# A nanobody interface with a Thoeris anti-defense 2-like protein

The starting design is a 124-residue nanobody that sits against its target with all three CDRs and part of its framework. The target is a Thoeris anti-defense 2-like domain-containing protein from Lactobacillaceae, possibly just one domain of it.

Target sequence: MNFGKAIEALKQGYKVARKGWNGKNQYIQYIPSKILNKQLKHDEKYTFSDVLAIKTSNDVIQVGWLATQTDMLAQDWEILPAMAIN

Starting nanobody: DVQLVESGGGLVQPGGSLRLSCAYSGSTEDLARVDWYRQAPGKERELVAGIRLKEDSSADSTNYADSVKGRFTISRDSAKNTVYLQMNSLKPEDTAVYYCNAVVYEGPFIQDYWGQGTQVTVSS

This is the structural model for those sequences.
């Protein structure tokens, strides 16, 4: 699917990845501000907006994923099923 | 931890109907969505239908694969902690193992939980 469809899927709460990442165990996710703001103390000066994050192949969640032009023009986006069958 | 139990699979003739159930339990207070996937022999697992859960269940939103639009309906009974997949006008190509998947926020992390699957067979 194209990048526009990938963004729609992210807003629905799906994980998405490019087929060209070749099983790097890497994906993009949408995190609602409500979820992030639950982690703040009551006296915090700032709050989170809604964000996109990338789960990297090194198992780091990087909040604030930056799509490249190549990512935006890609047509190999796919929704990731959670793959644990036993 | 979240546990999922699928039920309602079986053998049905073409044009028939089945209702699948996915009962969820455990730590579900930040359950974001429940999805149905299916996997036919020799094929990749595919998304069939999904429901994004809201605190107000009247605000739930649904999405469907093009191949099942107009035939399948996903719904939720929050009092029973259960998501349903009503499958009407079943075709032989709908034959697959159907899996329920729950997506849960655990702090800033998303975790996925799967059921064991239920077999649906559509044949004359």
């Amino acid at each position: 699917m194209n990048f526009g469809k990938a963004i729609e899927a992210l807003k629905q709460g799906y994980k998405v990845a490019r087929k060209g990442w070749n099983g790097k165990n890497q994906y993009i996710q949408y995190i609602p501000s409500k979820i992030l703001n639950k982690q703040l103390k009551h006296d915090e000066k700032y709050t989170f907006s809604d964000v996109l994050a990338i789960k990297t192949s090194n198992d780091v969640i990087q909040v604030g994923w930056l799509a490249t032009q190549t990512d935006m023009l890609a047509q190999d986006w796919e929704i990731l099923p959670a793959m644990a069958i036993n | 931890d979240v546990q999922l139990v699928e039920s309602g699979g079986g053998l049905v003739q073409p044009g028939g109907s089945l209702r699948l159930s996915c009962a969820y339990s455990g730590s579900t207070e930040d359950l974001a969505r429940v999805d149905w996937y299916r996997q036919a022999p020799g094929k990749e697992r595919e998304l069939v239908a999904g429901i994004r859960l809201k605190e107000d269940s009247s605000a739930d939103s649904t999405n469907y694969a093009d191949s099942v639009k107009g035939r399948f309906t996903i719904s939720r009974d929050s009092a029973k902690n259960t998501v349903y997949l009503q499958m009407n006008s079943l075709k032989p190509e709908d034959t697959a193992v159907y899996y329920c998947n729950a997506v849960v926020y655990e702090g800033p992390f998303i975790q996925d939980y799967w059921g064991q699957g239920t077999q649906v067979t559509v044949s004359s």

The structures here are computed, and every binding outcome is inferred from them, with nothing measured. Numbering is sequential along each chain and follows no antibody scheme.

Binder Arg33, Asp35, Leu47 and Asn63 gather around Tyr14, on a target loop. Binder Asp30, Glu55 and Asp112 form salt bridges with target Lys38, Lys34 and Lys15, respectively, while CDR3 lies across target Gln29, Pro32, Ile35 and Ile61. Each trial mutates the working design, meaning the best one so far, and is compared with it.

## CDR1, CDR2 and position 107

Trial 1 changes arginine 52 to serine in CDR2 and glycine 107 to glutamate in CDR3. Judged against the working design, the variant's predicted hold is looser. Binder Arg52 hydrogen-bonds to the backbone of target Lys11 and rests against Gln12, while binder Gly107 only grazes target Ile35 and Gln39. Serine may be too short to replace arginine, but the variant has no reliable pose, and either mutation could be responsible.

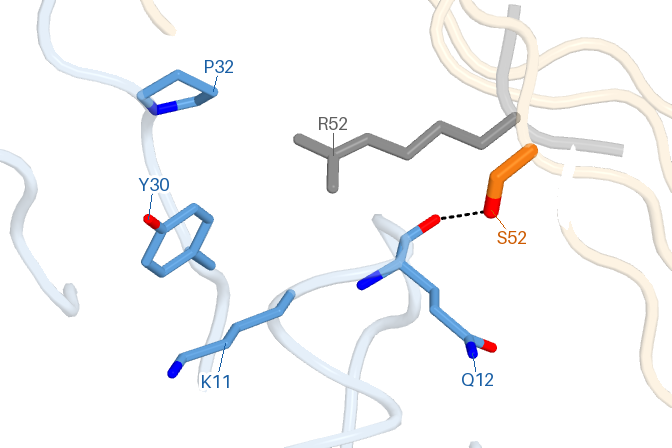
Arginine 52 to serine, with the old side chain gray, the new one orange, and target Lys11, Gln12, Tyr30 and Pro32 blue. In every panel, a dashed line is a polar contact in that particular model; a bond that most other predictions lack is treated as absent in the text.

Trial 2 changes arginine 33 to methionine in CDR1, and the variant is predicted to associate less readily. Arg33 lies against target Gly13 and Tyr14, hydrogen-bonding to Tyr14 and the Gln12 backbone. Methionine's placement is uncertain. It keeps much of the length but cannot donate those bonds, which suggests that arginine's polar tip matters.

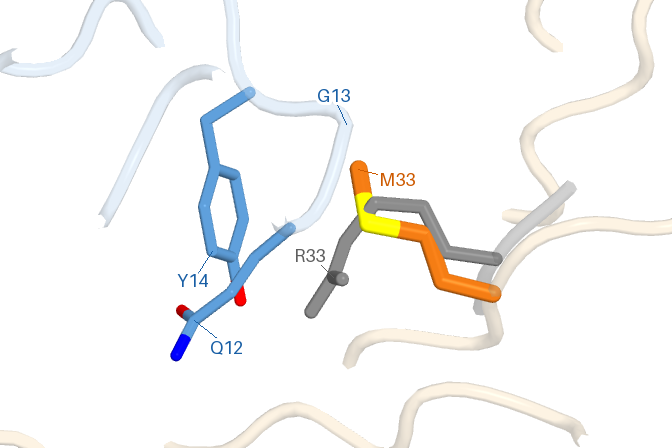
Arginine 33 to methionine, beside target Gln12, Gly13 and Tyr14.

Trial 3, arginine 33 to isoleucine with glycine 107 to tyrosine, leaves a weaker predicted binder. No dependable pose emerges. Isoleucine also lacks arginine's donors for target Gln12 and Tyr14, though the added bulk at binder position 107 may contribute.

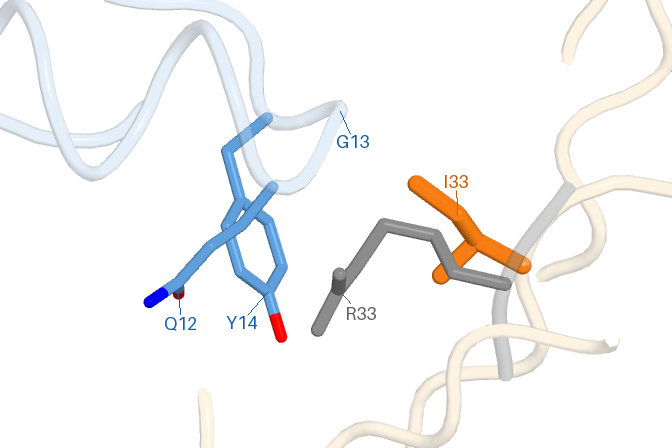
Arginine 33 to isoleucine, with target Gln12, Gly13 and Tyr14.

Trial 4 changes aspartate 30 to glutamate and aspartate 35 to lysine, both in CDR1. With these, the nanobody is expected to bind worse. Asp30 pairs with target Lys38, and Asp35 touches and hydrogen-bonds to target Tyr14. The new contacts are unclear. Glutamate keeps its position's charge while lysine reverses it, so lysine is the likelier culprit, though it is not tested alone.

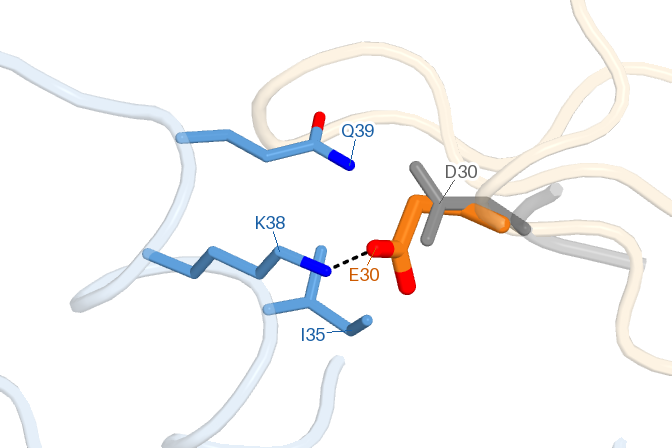
Aspartate 30 to glutamate, near target Ile35, Lys38 and Gln39.

## CDR3 along the target's strands

Trial 5 changes phenylalanine 109 to leucine and isoleucine 110 to leucine, and predicted affinity moves upward. Leu109 keeps the contact with target Ile61. Leu110 still lies against target Lys15 and Gln29 and adds a backbone hydrogen bond to Lys15, while the backbone of binder Pro108 gains one to Gln29. The reshaped hydrophobic pair may let the loop settle closer. Both mutations enter the working design.

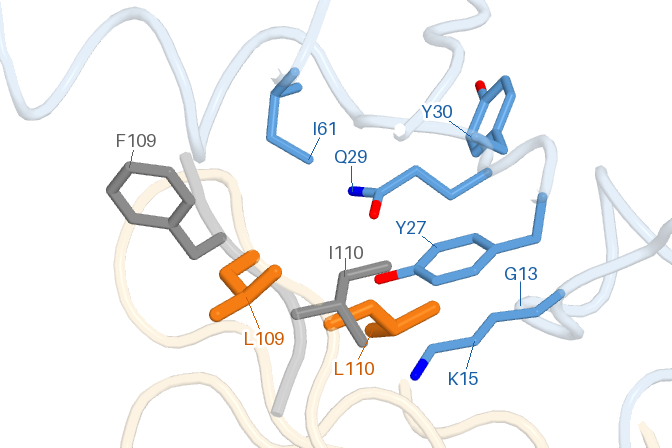
Phenylalanine 109 and isoleucine 110 each to leucine, with target Lys15, Tyr27, Gln29 and Ile61.

## Facing target Tyr14 and Ile35

Trial 6 changes arginine 33 to asparagine and glycine 107 to histidine. The modelled hold is far looser than the working design's, and the variant cannot be placed with confidence. Asparagine can hydrogen-bond but probably lacks arginine's reach to target Gln12 and Tyr14. Histidine might also crowd target Ile35 and Gln39.

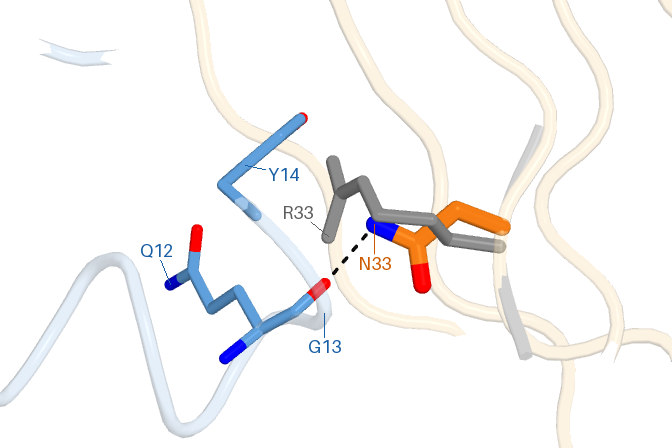
Arginine 33 to asparagine, beside target Gln12, Gly13 and Tyr14.

Trial 7 changes tyrosine 105 to aspartate in CDR3, giving a variant predicted to associate far less readily. Tyr105 covers target Pro32 and Ile35 and hydrogen-bonds to the Tyr30 backbone. There is no trustworthy new pose, but a short, charged side chain probably suits this nonpolar patch poorly.

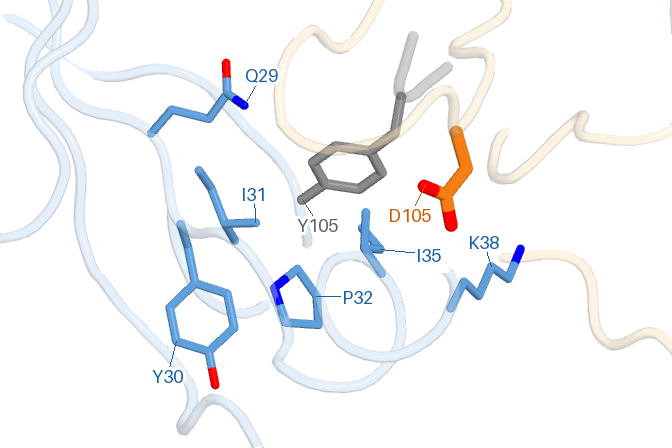
Tyrosine 105 to aspartate, with target Tyr30, Ile31, Pro32 and Ile35.

Trial 8, tyrosine 105 to glycine with proline 108 to glutamine, leaves a much weaker predicted binder. Glycine removes the ring that covers target Pro32 and Ile35, a plausible cost. With the pose uncertain, it is unclear whether Gln108 keeps proline's backbone bond to target Gln29.

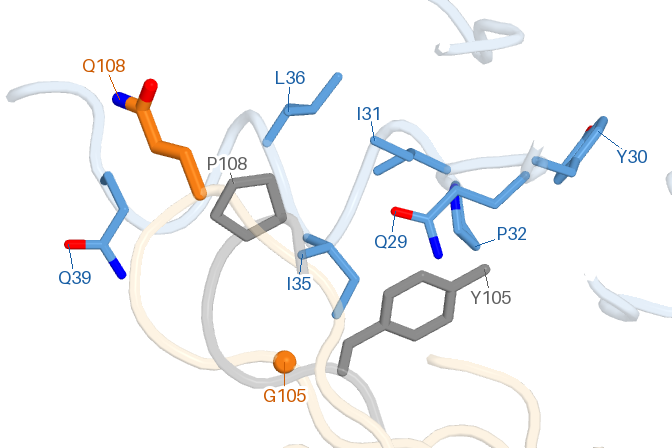
Tyrosine 105 to glycine and proline 108 to glutamine, near target Gln29, Pro32 and Ile35.

Trial 9 changes tyrosine 105 to lysine and proline 108 to valine, and the nanobody is expected to bind worse. Again the new contacts cannot be assigned. Lysine's flexible chain is probably a poor substitute for a ring against target Pro32 and Ile35, but its effect cannot be separated from valine's.

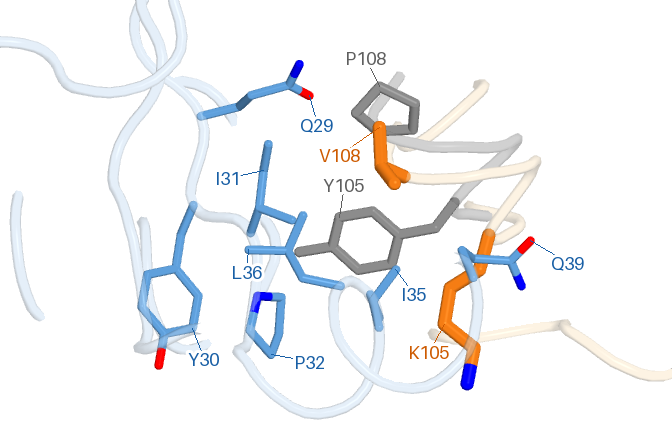
Tyrosine 105 to lysine and proline 108 to valine, near target Gln29, Pro32, Ile35 and Leu36.

## Around target Lys15

Trial 10 changes valine 103 to lysine in CDR3, and computed affinity rises sharply. Val103 only brushes target Gly13, whereas Lys103 lightly touches Gly13, Tyr14, Lys15, Leu80 and Pro81. Binder Leu110 gains a backbone hydrogen bond to target Gln29, and binder Trp114 loses contact with target Ala84. The longer chain may fill a gap, though such light contacts do not fully explain so large a gain. Lys103 is carried forward.

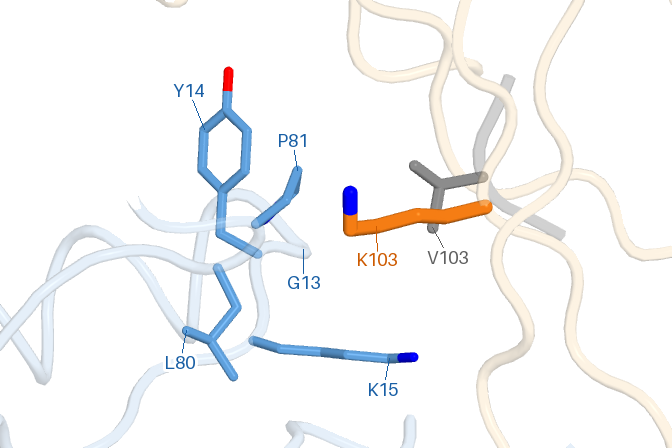
Valine 103 to lysine, among target Gly13, Tyr14, Lys15, Leu80 and Pro81.

Trial 11 changes aspartate 35 to asparagine and leucine 110 back to isoleucine. The predicted hold is far looser, with no reliable pose. Asparagine removes a charge beside target Tyr14, and isoleucine's branching near the main chain may disturb the backbone bonds to target Lys15 and Gln29. Either conservative-looking mutation could be costly.

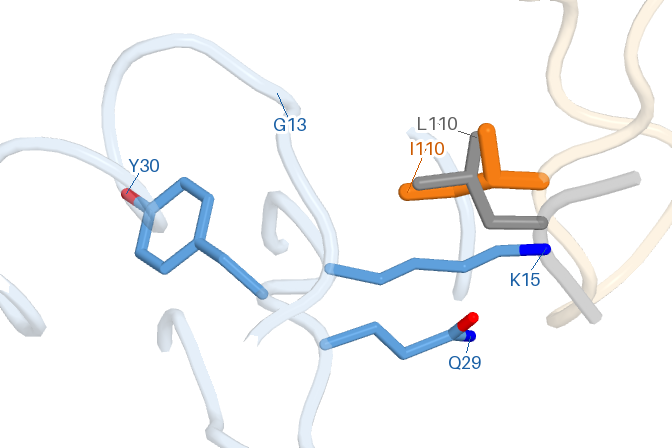
Leucine 110 to isoleucine, with target Gly13, Lys15, Gln29 and Tyr30.

## Across the CDR1 and CDR3 surface

Trial 12 changes tyrosine 105 to glutamate and leucine 109 back to phenylalanine. This variant is predicted to associate far less readily. Glu105 still touches target Ile35 but loses Ile31, Pro32 and the bond to Tyr30. Binder Asp30 loses target Ile35 and Lys38, and binder Leu110 loses its bond to Gln29. Phe109 still meets target Ile61, so glutamate is the likelier cause, though not an isolated one.

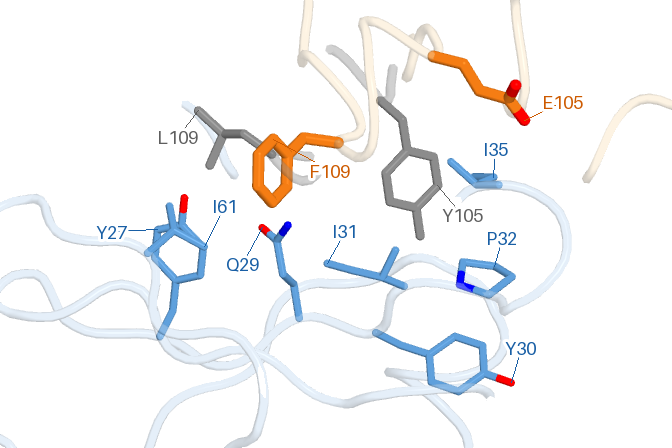
Tyrosine 105 to glutamate and leucine 109 to phenylalanine, with target Ile31, Pro32, Ile35 and Ile61.

Trial 13, aspartate 35 to proline with leucine 110 to tryptophan, leaves a far weaker predicted binder whose placement is unresolved. Proline cannot reproduce aspartate's side-chain hydrogen bonding at target Tyr14, and bulky tryptophan may push the binder's backbone away from target Lys15 and Gln29.

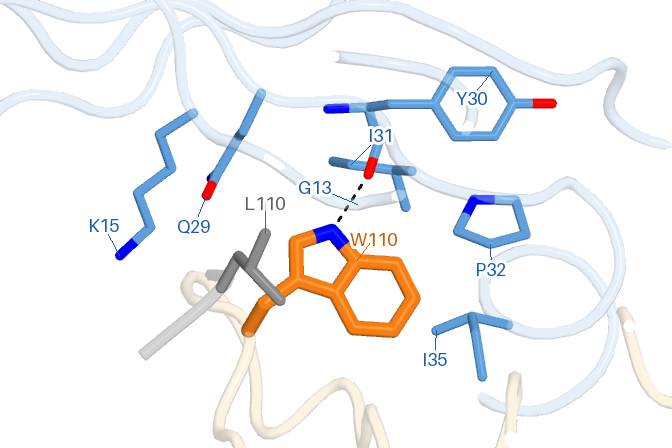
Leucine 110 to tryptophan, near target Lys15, Gln29, Tyr30 and Ile31.

Trial 14 changes aspartate 30 to glutamine and arginine 33 to valine. With both, the nanobody is expected to bind far worse. No convincing pose is available, but glutamine lacks the charge to pair with target Lys38, and valine lacks the donors for target Gln12 and Tyr14. Both losses may count.

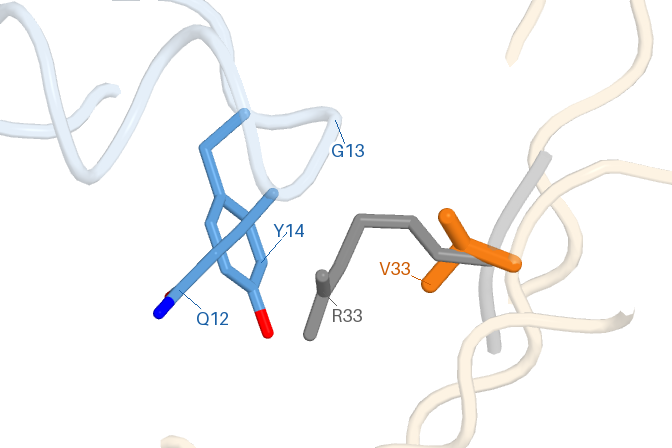
Arginine 33 to valine, beside target Gln12, Gly13 and Tyr14.

Trial 15 changes asparagine 101 to phenylalanine at the base of CDR3, and predicted affinity falls sharply. Asn101 has no consistent target contact. Phe101 reaches target Ala82, and binder Arg45 picks up target Ile85. However, binder Asp35 and Leu47 stop packing against target Tyr14, and binder Asn63 loses its hydrogen bond to it. The ring seems to shift the nanobody toward the target's tail at the expense of more valuable contacts.

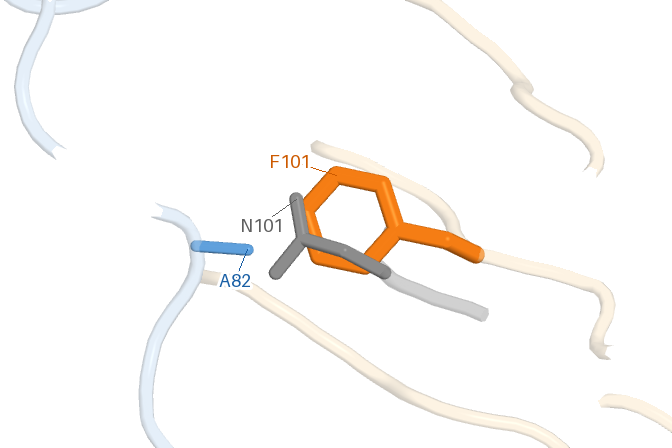
Asparagine 101 to phenylalanine, beside target Ala82.

Trial 16 changes tyrosine 105 to phenylalanine and proline 108 to leucine. Against the working design, the predicted hold is firmer. Phe105 gives up the hydrogen bond to target Tyr30 but still covers Ile31, Pro32 and Ile35, suggesting that the ring matters more than the hydroxyl. Leu108 keeps the backbone bond to target Gln29 and adds packing against Ile31, Leu36, Gln39 and Leu40. Burying that largely hydrophobic surface could explain the gain, although neither mutation is tested alone. Both are kept.

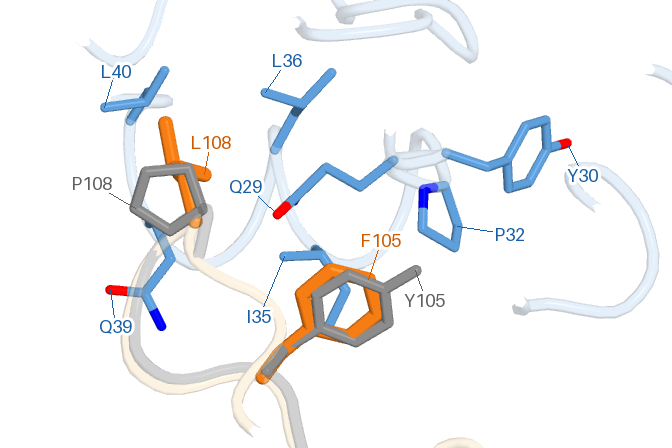
Tyrosine 105 to phenylalanine and proline 108 to leucine, with target Gln29, Pro32, Ile35, Leu36, Gln39 and Leu40.

## The whole interface

The best design overall comes from trial 16 and differs from the start only in CDR3, with Lys103, Phe105, Leu108, Leu109 and Leu110. It is predicted to bind far better than the starting design, and its interface is modelled with confidence.

Final nanobody: DVQLVESGGGLVQPGGSLRLSCAYSGSTEDLARVDWYRQAPGKERELVAGIRLKEDSSADSTNYADSVKGRFTISRDSAKNTVYLQMNSLKPEDTAVYYCNAKVFEGLLLQDYWGQGTQVTVSS

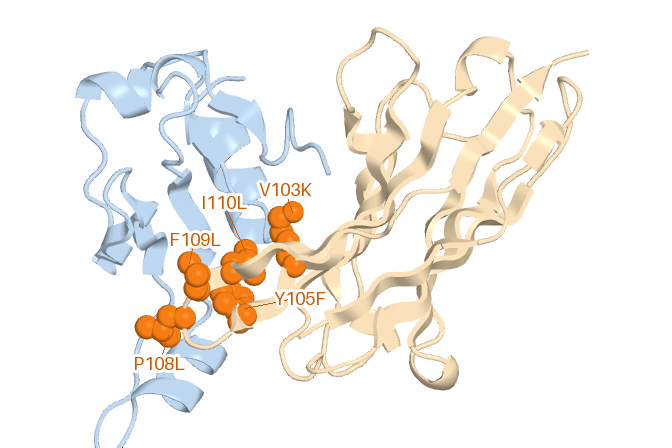
The final complex, with the target pale blue, the binder pale orange, and side chains that differ from the start as orange spheres.

The predictions favor a binder that keeps target Tyr14 surrounded by Arg33, Asp35, Leu47 and Asn63, joined by a long lysine at 103, which rests against Tyr14 in the final model. The favored design also retains the acidic Asp30, Glu55 and Asp112 opposite the target's lysines, though none is tested alone.

In CDR3, the predictions favor an aromatic ring at 105 and leucine at 108 over the nonpolar patch from target Ile31 to Leu40. They also favor leucines at 109 and 110, with the loop's backbone bonded to target Lys15 and Gln29. They disfavor replacing Arg33, putting a charged residue at 105, or adding a bulky ring at 101. Glycine at 105 and replacements of Asp30, Asp35, Arg52 or Gly107 appear only in losing pairs, so the case against each is less certain.